A lysine on a helix near the end of the target, a bacterial DUF433 domain-containing protein, offered a binder both a positive charge to pair with and a long hydrocarbon stem to lean against. The binder facing it was a nanobody (VHH), which was mutated step by step, each variant being built from the best design so far. All structures and binding effects were computed, and none was measured by experiment.

The target sequence was: MTQAAIKTLHPHIDARADYCGGHPIITGTKFPVHSVVNYVLRQGLSPEELVKEFSHLTLAQVYDALSYYYDHKEEIDRELDESTEDKLRAAKHI

The starting nanobody was: DVQLVESGGGLVQPGGSLRLSCAASGFLLRVHDMGWFRQAPGKEREFIGAIDGDFGILYYADSEQGRFTISRDNSKNTLYLQMNSLRPEDTAVYYCAKVAPPFTDIRKEESYGYWGQGTLVTVSS

Predicted structure:
């Protein structure tokens, strides 16, 4: 019997479309996975620095969000681009 | 642990300029949503503008667009408000503030959980 593929679950991520408006978030928070990606991978904060700045998050949650990102890279990259566009539109309507 | 200290207020003539500073400690200013507000005597506190922590996008109240500029110096962990073409109606106590989770409507006073003590700007006519 061949060894079954080991699939890593993302226990700290809620990605259900009907639960949180369709965006993957850290369970029990409103903190999106794409924000973790932006701070850590684009701005260069370590996961430890991120949880220091957002003390309601844990390292397990942050690393699970990064793991989720690499399993869903195209989706999260698109969300990050859309979030940027939404904020630019909001800035124009002040 | 979070502290915000405004400085740079004072007396200025109409048409003059001032740069306000907000020195932050206890957090990295560059990763958090930060705002400037003011309160004139007998009036409610009023949103001036803000900078978003995620993307550095600037928001300004319509009435202040073009006269005021928000910037930050991340090496000094300091937020700035450059105010030009000042008018007597700009007389107020100016506050910097940091958004606190869980809500982040950057334009709304209710989203801000940490405030400085303010710095007084007086524009004499």
């Amino acid at each position: 019997m061949t060894q079954a593929a080991i699939k890593t679950l993302h226990p700290h991520i809620d990605a259900r479309a009907d639960y949180c408006g369709g965006h993957p978030i850290i369970t029990g928070t409103k903190f999106p996975v794409h924000s973790v990606v932006n701070y850590v991978l684009r701005q260069g904060l370590s996961p430890e620095e991120l949880v220091k700045e957002f003390s309601h998050l844990t390292l397990a949650q942050v690393y699970d969000a990064l793991s989720y990102y690499y399993d869903h890279k195209e989706e999260i990259d698109r969300e990050l681009d859309e979030s940027t566009e939404d904020k630019l539109r909001a800035a124009k309507h002040i | 642990d979070v502290q915000l200290v405004e400085s740079g207020g004072g007396l200025v003539q109409p048409g003059g300029s001032l740069r306000l500073s907000c020195a932050a400690s206890g957090f990295l200013l560059r990763v958090h949503d930060m705002g400037w507000f003011r309160q004139a005597p007998g009036k409610e506190r009023e949103f001036i503008g803000a900078i978003d922590g995620d993307f550095g996008i600037l928001y300004y109240a319509d009435s202040e667009q073009g006269r005021f500029t928000i910037s930050r110096d991340n090496s000094k962990n300091t937020l700035y408000l450059q105010m030009n073409s000042l008018r007597p109606e700009d007389t107020a106590v100016y506050y910097c503030a940091k958004v606190a989770p869980p809500f982040t409507d950057i334009r709304k006073e209710e989203s801000y959980g940490y405030w400085g003590q303010g710095t007084l700007v007086t524009v004499s006519s």

Residues are numbered sequentially along each chain, without an antibody numbering scheme. In the starting model, the lysine, target Lys87, formed salt bridges with Asp52 and Asp54 in the binder's CDR2 loop, while binder Phe55 and Ile57 rested against it. Tyr59, also in CDR2, lay on target Ala91 and Ile94. In CDR1, Leu28, Val31 and His32 gathered around target Glu53. From CDR3, Pro101 met target His56, and Arg107 reached target Ala90 and Ile94.

The first variant combined Asp54 to Ser and Phe55 to Ser in CDR2, and its predicted binding was stronger. Ser54 kept a backbone hydrogen bond to target Gln43, lost those to Asn38 and Tyr39, and replaced the Lys87 salt bridge with a hydrogen bond. Phe55 had covered target Asn38, Leu80 and Lys87, whereas Ser55 only grazed the lysine. Meanwhile, binder Asp52 settled against Lys87 and Tyr59 gained a hydrogen bond to its backbone. Smaller side chains may have let the loop seat better, but neither mutation could be credited alone. Both were carried forward.

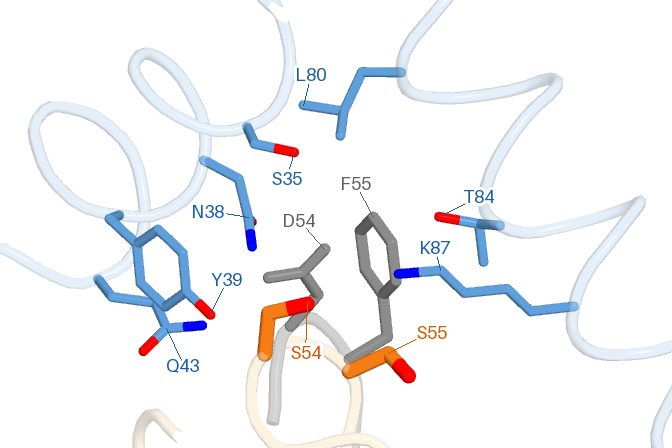
Binder Asp54 to Ser and Phe55 to Ser, with old side chains in gray, new ones in orange, and target residues including Asn38, Tyr39 and Lys87 in blue. Only one of the repeated predictions is pictured each time, with dashes for its possible hydrogen bonds; only those that persist from model to model count as bonds in the text.

Val99 to Ile, in CDR3, left predicted affinity essentially unchanged. Neither side chain made lasting contact with the target, so the extra carbon apparently had nothing to act on. Valine stayed.

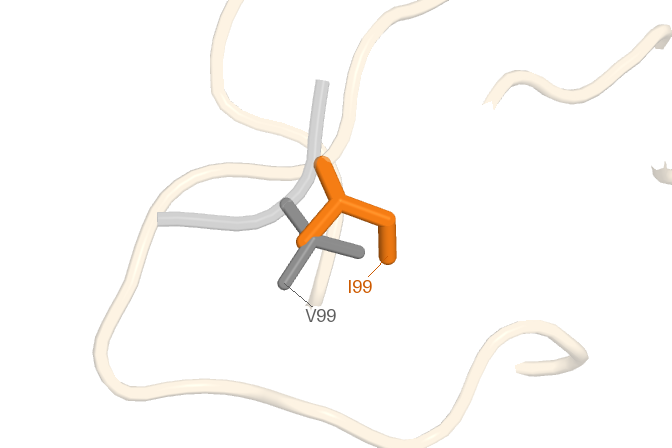
Binder Val99 to Ile, with no target residue near enough to draw.

With Arg30 to Ile in CDR1, predicted binding was far weaker. The arginine had only brushed target Gln43 and Leu45, yet the variant could not be placed reliably on the target. Such light contacts did not explain the loss, though a branched, nonpolar side chain may have suited the loop poorly. The mutation was dropped.

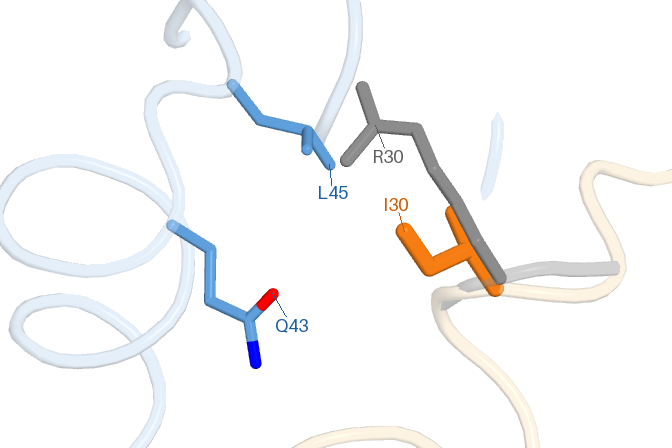
Binder Arg30 to Ile beside target Gln43 and Leu45.

Val31 to Arg, at the next CDR1 position, gave much lower predicted affinity. Valine had nestled among target Tyr39, Leu45, Glu53 and Phe54, with its backbone hydrogen-bonded to Tyr39. The arginine variant had no dependable binding arrangement, plausibly because this largely hydrophobic patch could not accommodate a long, charged side chain. Val31 was retained.

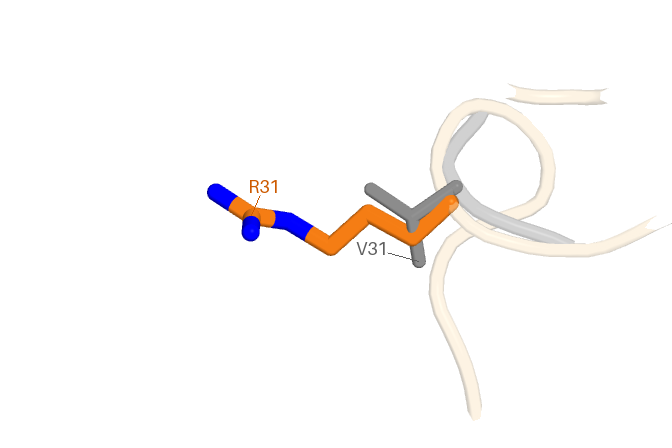
Binder Val31 to Arg, with the old binder overlaid on the new pose and no target residue close enough to show.

Leu28 to Ile in CDR1 was paired with Leu58 to Pro in CDR2, and predicted binding became much weaker. Leu28 had rested on target Glu53 and hydrogen-bonded to it through the backbone, while Leu58 had scarcely reached target Ala91. Afterward, the nanobody's placement was uncertain. Proline restricts the backbone and isoleucine branches close to it, so either could have distorted its loop. Neither was kept.

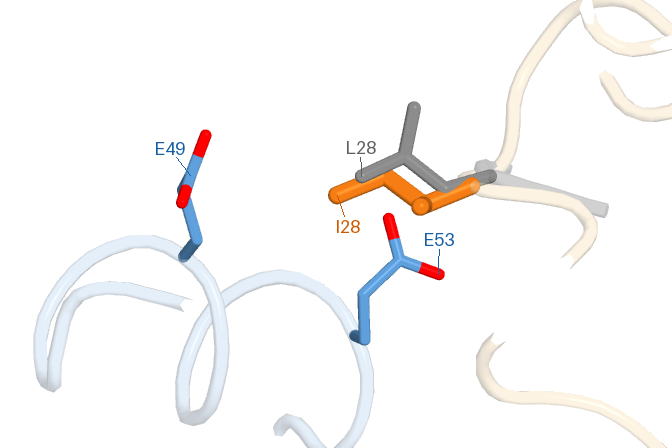
Binder Leu28 to Ile near target Glu49 and Glu53.

Changing Ser54 to Asn in CDR2 made little difference to predicted affinity. Asparagine added packing and hydrogen bonds with target Asn38, but serine's bond to target Lys87 disappeared, as did the bond from binder Tyr59 to that lysine's backbone. The gains and losses seemed to cancel, and serine remained.

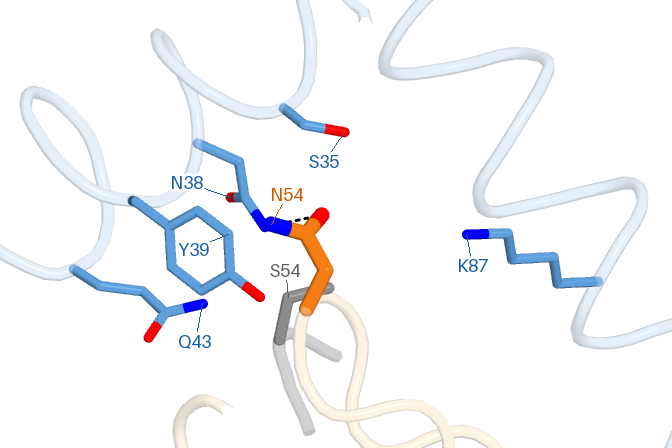
Binder Ser54 to Asn among target Ser35, Asn38, Tyr39, Gln43 and Lys87.

Ser54 to Glu, at the same position, produced higher predicted affinity. Glutamate preserved the contacts with target Tyr39 and Gln43, added packing and hydrogen bonds with Ser35 and Asn38, and formed a salt bridge with Lys87. Its length and negative charge probably let it engage both the polar helix face and the lysine. This variant became the best design so far.

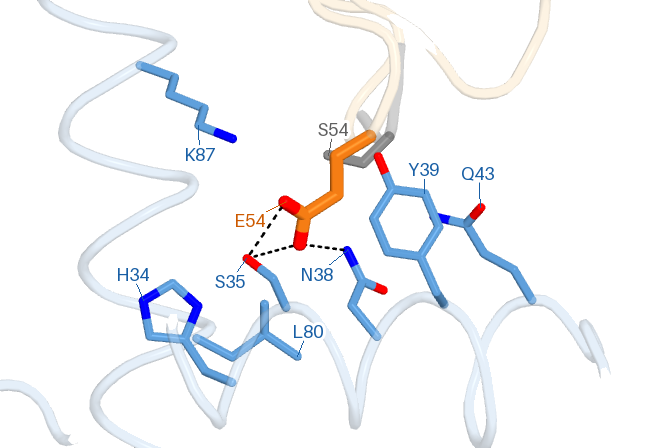
Binder Ser54 to Glu with nearby target residues including Ser35, Asn38 and Lys87.

Arg30 to Ile was then tried in the design carrying Glu54, where predicted binding was again far weaker. Arginine had made only glancing contact with target Leu45, and isoleucine once more left the complex without a reliable arrangement. The contacts offered no explanation, but the repeat showed that the penalty held with either Ser54 or Glu54. Arg30 stayed.

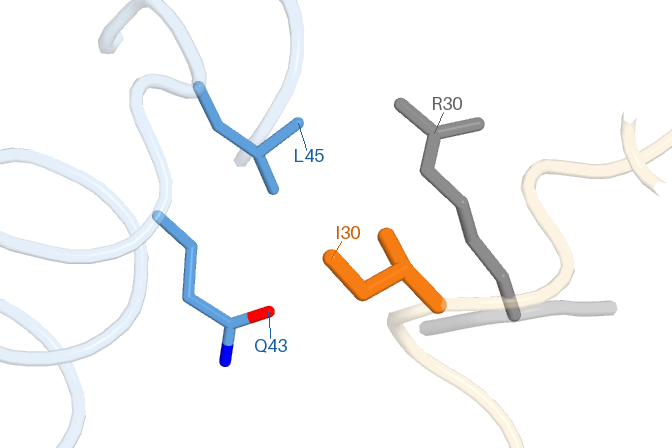
Arg30 to Ile in the binder carrying Glu54, near target Gln43 and Leu45.

Glu54 to Gly in CDR2 sharply lowered predicted affinity. Removing the side chain erased the contacts with target Ser35, Asn38 and Tyr39 along with the Lys87 salt bridge. Only the backbone bond to target Gln43 survived, and the nanobody shifted on the target, suggesting that glutamate had served as an anchor. Glu54 was retained.

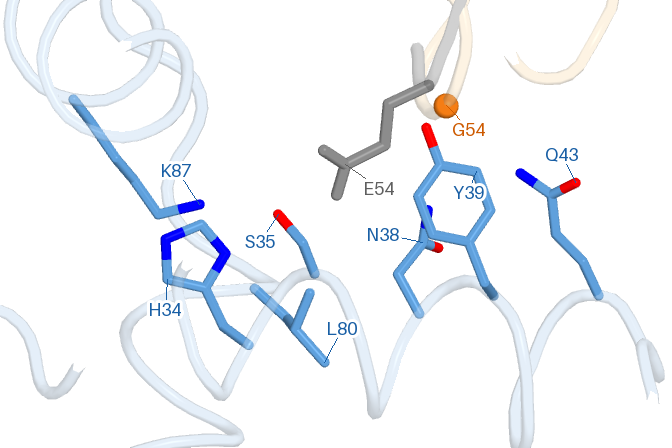
Binder Glu54 to Gly facing target residues including Ser35, Asn38, Gln43 and Lys87.

The variant with Ser111 to Asp in CDR3 showed stronger predicted binding. Neither residue held a steady contact with the target, although binder Pro101 gained packing against target Phe54. A subtle change in loop shape or electrostatics was possible, but direct contacts at the mutated position did not account for the gain. Asp111 joined the best design so far.

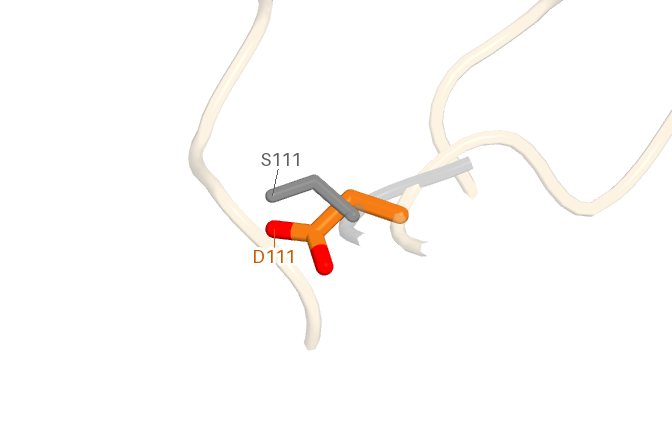
Binder Ser111 to Asp, with no target residue within drawing distance.

Tyr59 to Arg in CDR2 made predicted binding much weaker. Tyrosine had lain across target Ala90, Ala91 and Ile94 while hydrogen-bonding to the Lys87 backbone. Arginine still reached Ala91 and Ile94 but lost both Ala90 and the hydrogen bond. A flexible, charged chain was probably a poor substitute for a flat ring on this nonpolar surface, and it was not kept.

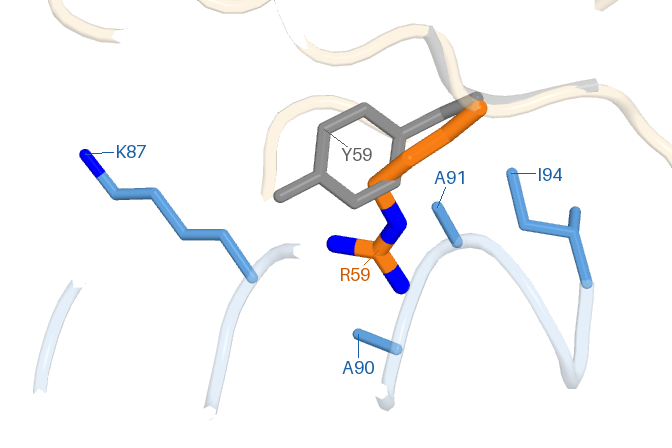
Binder Tyr59 to Arg against target Lys87, Ala90, Ala91 and Ile94.

For Ile57 to Tyr, also in CDR2, predicted affinity was far lower. Tyrosine maintained the packing against target Lys87 and Leu88 and even added a hydrogen bond to the Leu88 backbone, while binder Pro101 lost touch with target Phe54. These changes hardly explained so large a drop, though the bulkier ring may have disturbed the wider fit. An extra hydrogen bond was no guarantee of improvement, and Ile57 stayed.

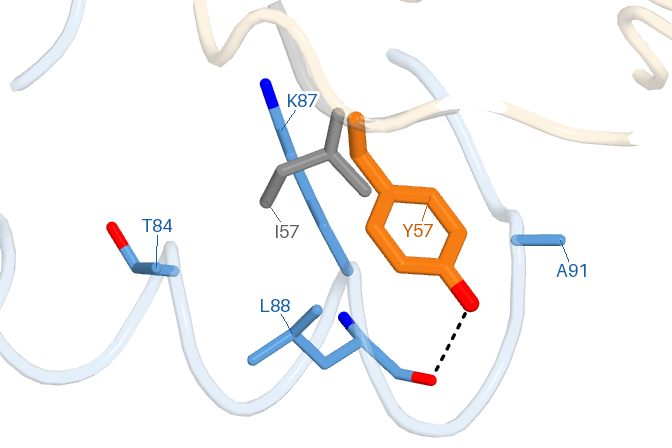
Binder Ile57 to Tyr beside target Thr84, Lys87, Leu88 and Ala91.

Phe27 to Ala in CDR1 and Asp52 to Tyr in CDR2 together gave much weaker predicted binding. Position 27 remained at the fringe of target Glu53. Tyr52 still leaned on target Lys87 but could not replace aspartate's salt bridge. Binder Glu54 also lost its bridge, and Tyr59 lost its bond to the Lys87 backbone and its contact with target Ala91. Disruption around the lysine was a likely cause, although the two mutations were not tested separately. Both were discarded.

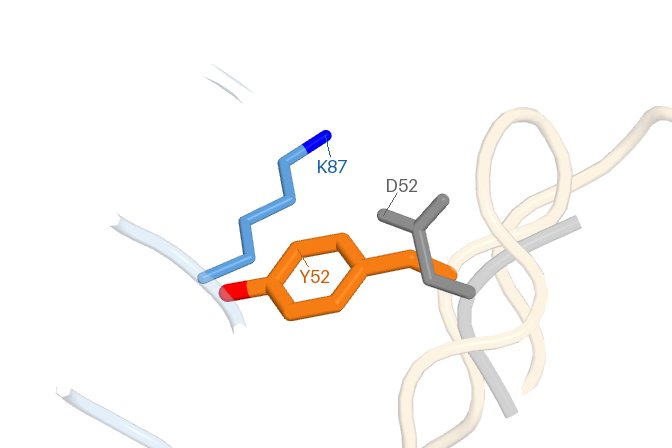
Binder Asp52 to Tyr next to target Lys87.

Mutating Tyr59 to Glu led to far lower predicted affinity. Glutamate touched target Ala90 and Ile94 but gave up Ala91 and the hydrogen bond to the Lys87 backbone. Since both charges had now fared badly here, the loss of tyrosine's ring and hydroxyl looked more important than the sign of the charge. The variant was set aside.

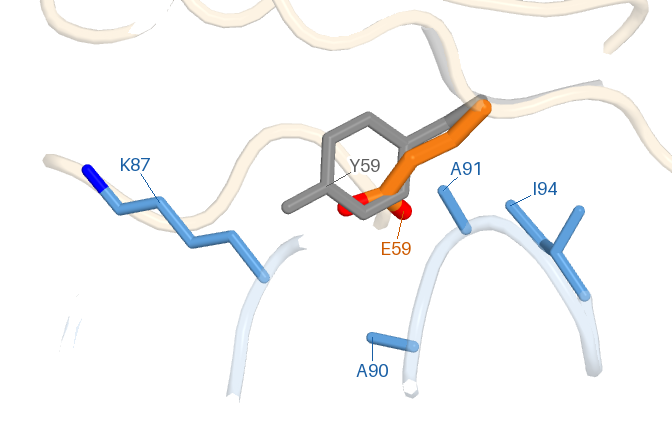
Binder Tyr59 to Glu alongside target Lys87, Ala90, Ala91 and Ile94.

Arg30 to Lys in CDR1, combined with Arg107 to Leu in CDR3, left predicted binding about level. Lys30 lacked arginine's faint contacts with target Gln43 and Leu45. Leu107 rested on target Ile94 as arginine had, while binder Asp62 in the framework lost its contact with that residue. Lysine may have preserved a long, positive character at position 30 that isoleucine lacked, though offsetting effects could not be excluded. Neither mutation was adopted.

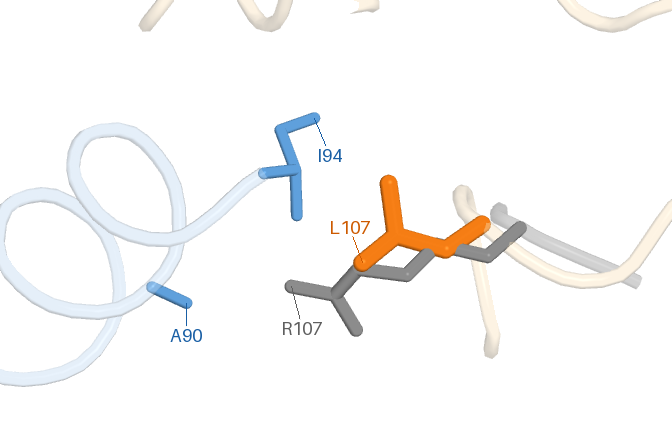
Binder Arg107 to Leu near target Ala90 and Ile94.

With Tyr59 to Leu, predicted affinity was lower. Leucine held on to target Ala91 and Ile94 but lost Ala90 and the Lys87 backbone bond, and binder Pro101 parted from target Phe54. The penalty was milder than with arginine or glutamate, suggesting that a hydrophobic side chain did part of tyrosine's job. Tyr59 remained.

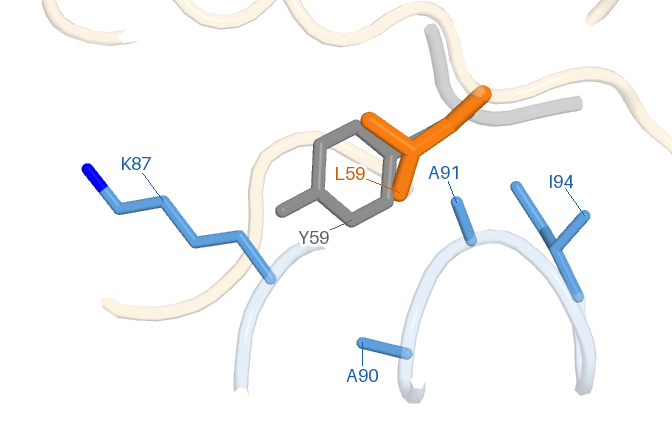
Binder Tyr59 to Leu opposite target Lys87, Ala90, Ala91 and Ile94.

Pro101 to Asp in CDR3 strengthened predicted binding. Proline had sat against target Phe54 and His56, whereas aspartate made no persistent contact. Its neighbors took over, with binder Pro102 meeting target Phe54 and binder Phe103 reaching target Lys30 and Phe31, although binder His32 lost a hydrogen bond to the backbone of target Glu53. Replacing the rigid proline may have let the loop present its hydrophobic residues better. The mutation was kept.

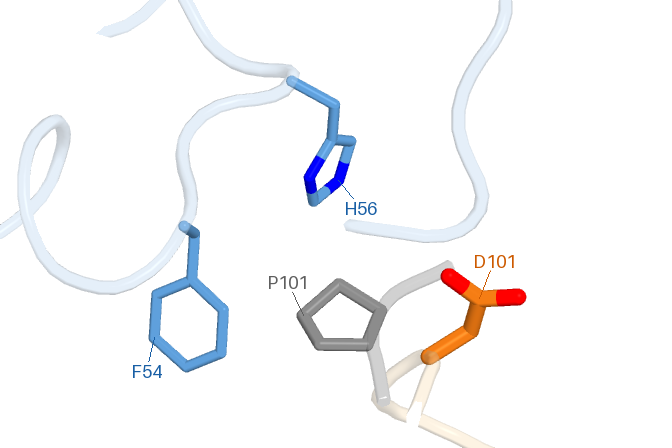
Binder Pro101 to Asp near target Phe54 and His56.

That variant was the best design overall, with a confidently modelled interface and far stronger predicted binding than the starting nanobody. Its net mutations were Asp54 to Glu, Phe55 to Ser, Pro101 to Asp and Ser111 to Asp.

Its sequence was: DVQLVESGGGLVQPGGSLRLSCAASGFLLRVHDMGWFRQAPGKEREFIGAIDGESGILYYADSEQGRFTISRDNSKNTLYLQMNSLRPEDTAVYYCAKVADPFTDIRKEEDYGYWGQGTLVTVSS

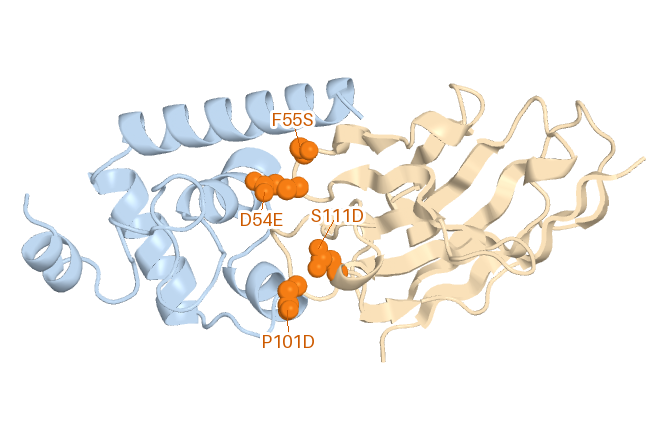
The whole final complex, with the target in pale blue, the binder in pale orange and side chains that differ from the start as orange spheres.

Against this target, the predictions favored a CDR2 that surrounded Lys87. That meant an acidic residue at binder position 52, a glutamate at 54 that also reached target Ser35 and Asn38, an isoleucine at 57 against target Leu88, and a tyrosine at 59 that bonded to the lysine's backbone while covering target Ala90 and Ala91. In CDR1, they favored a small hydrophobic residue at 31 for the patch around target Tyr39, Leu45 and Phe54, with binder Leu28 and His32 holding target Glu53 and a long, basic residue at 30. In CDR3, Pro102 lay against target Phe54 and His56, and Phe103 covered target Lys30, Phe31, Pro32 and Ser35, while aspartates at 101 and 111 appeared to help indirectly.

The predictions argued against glycine at binder position 54, arginine at 31, isoleucine at 30, tyrosine at 57, and charged or aliphatic replacements for Tyr59. Tyrosine at 52 and proline at 58 also looked unfavorable, though each was seen only alongside another mutation.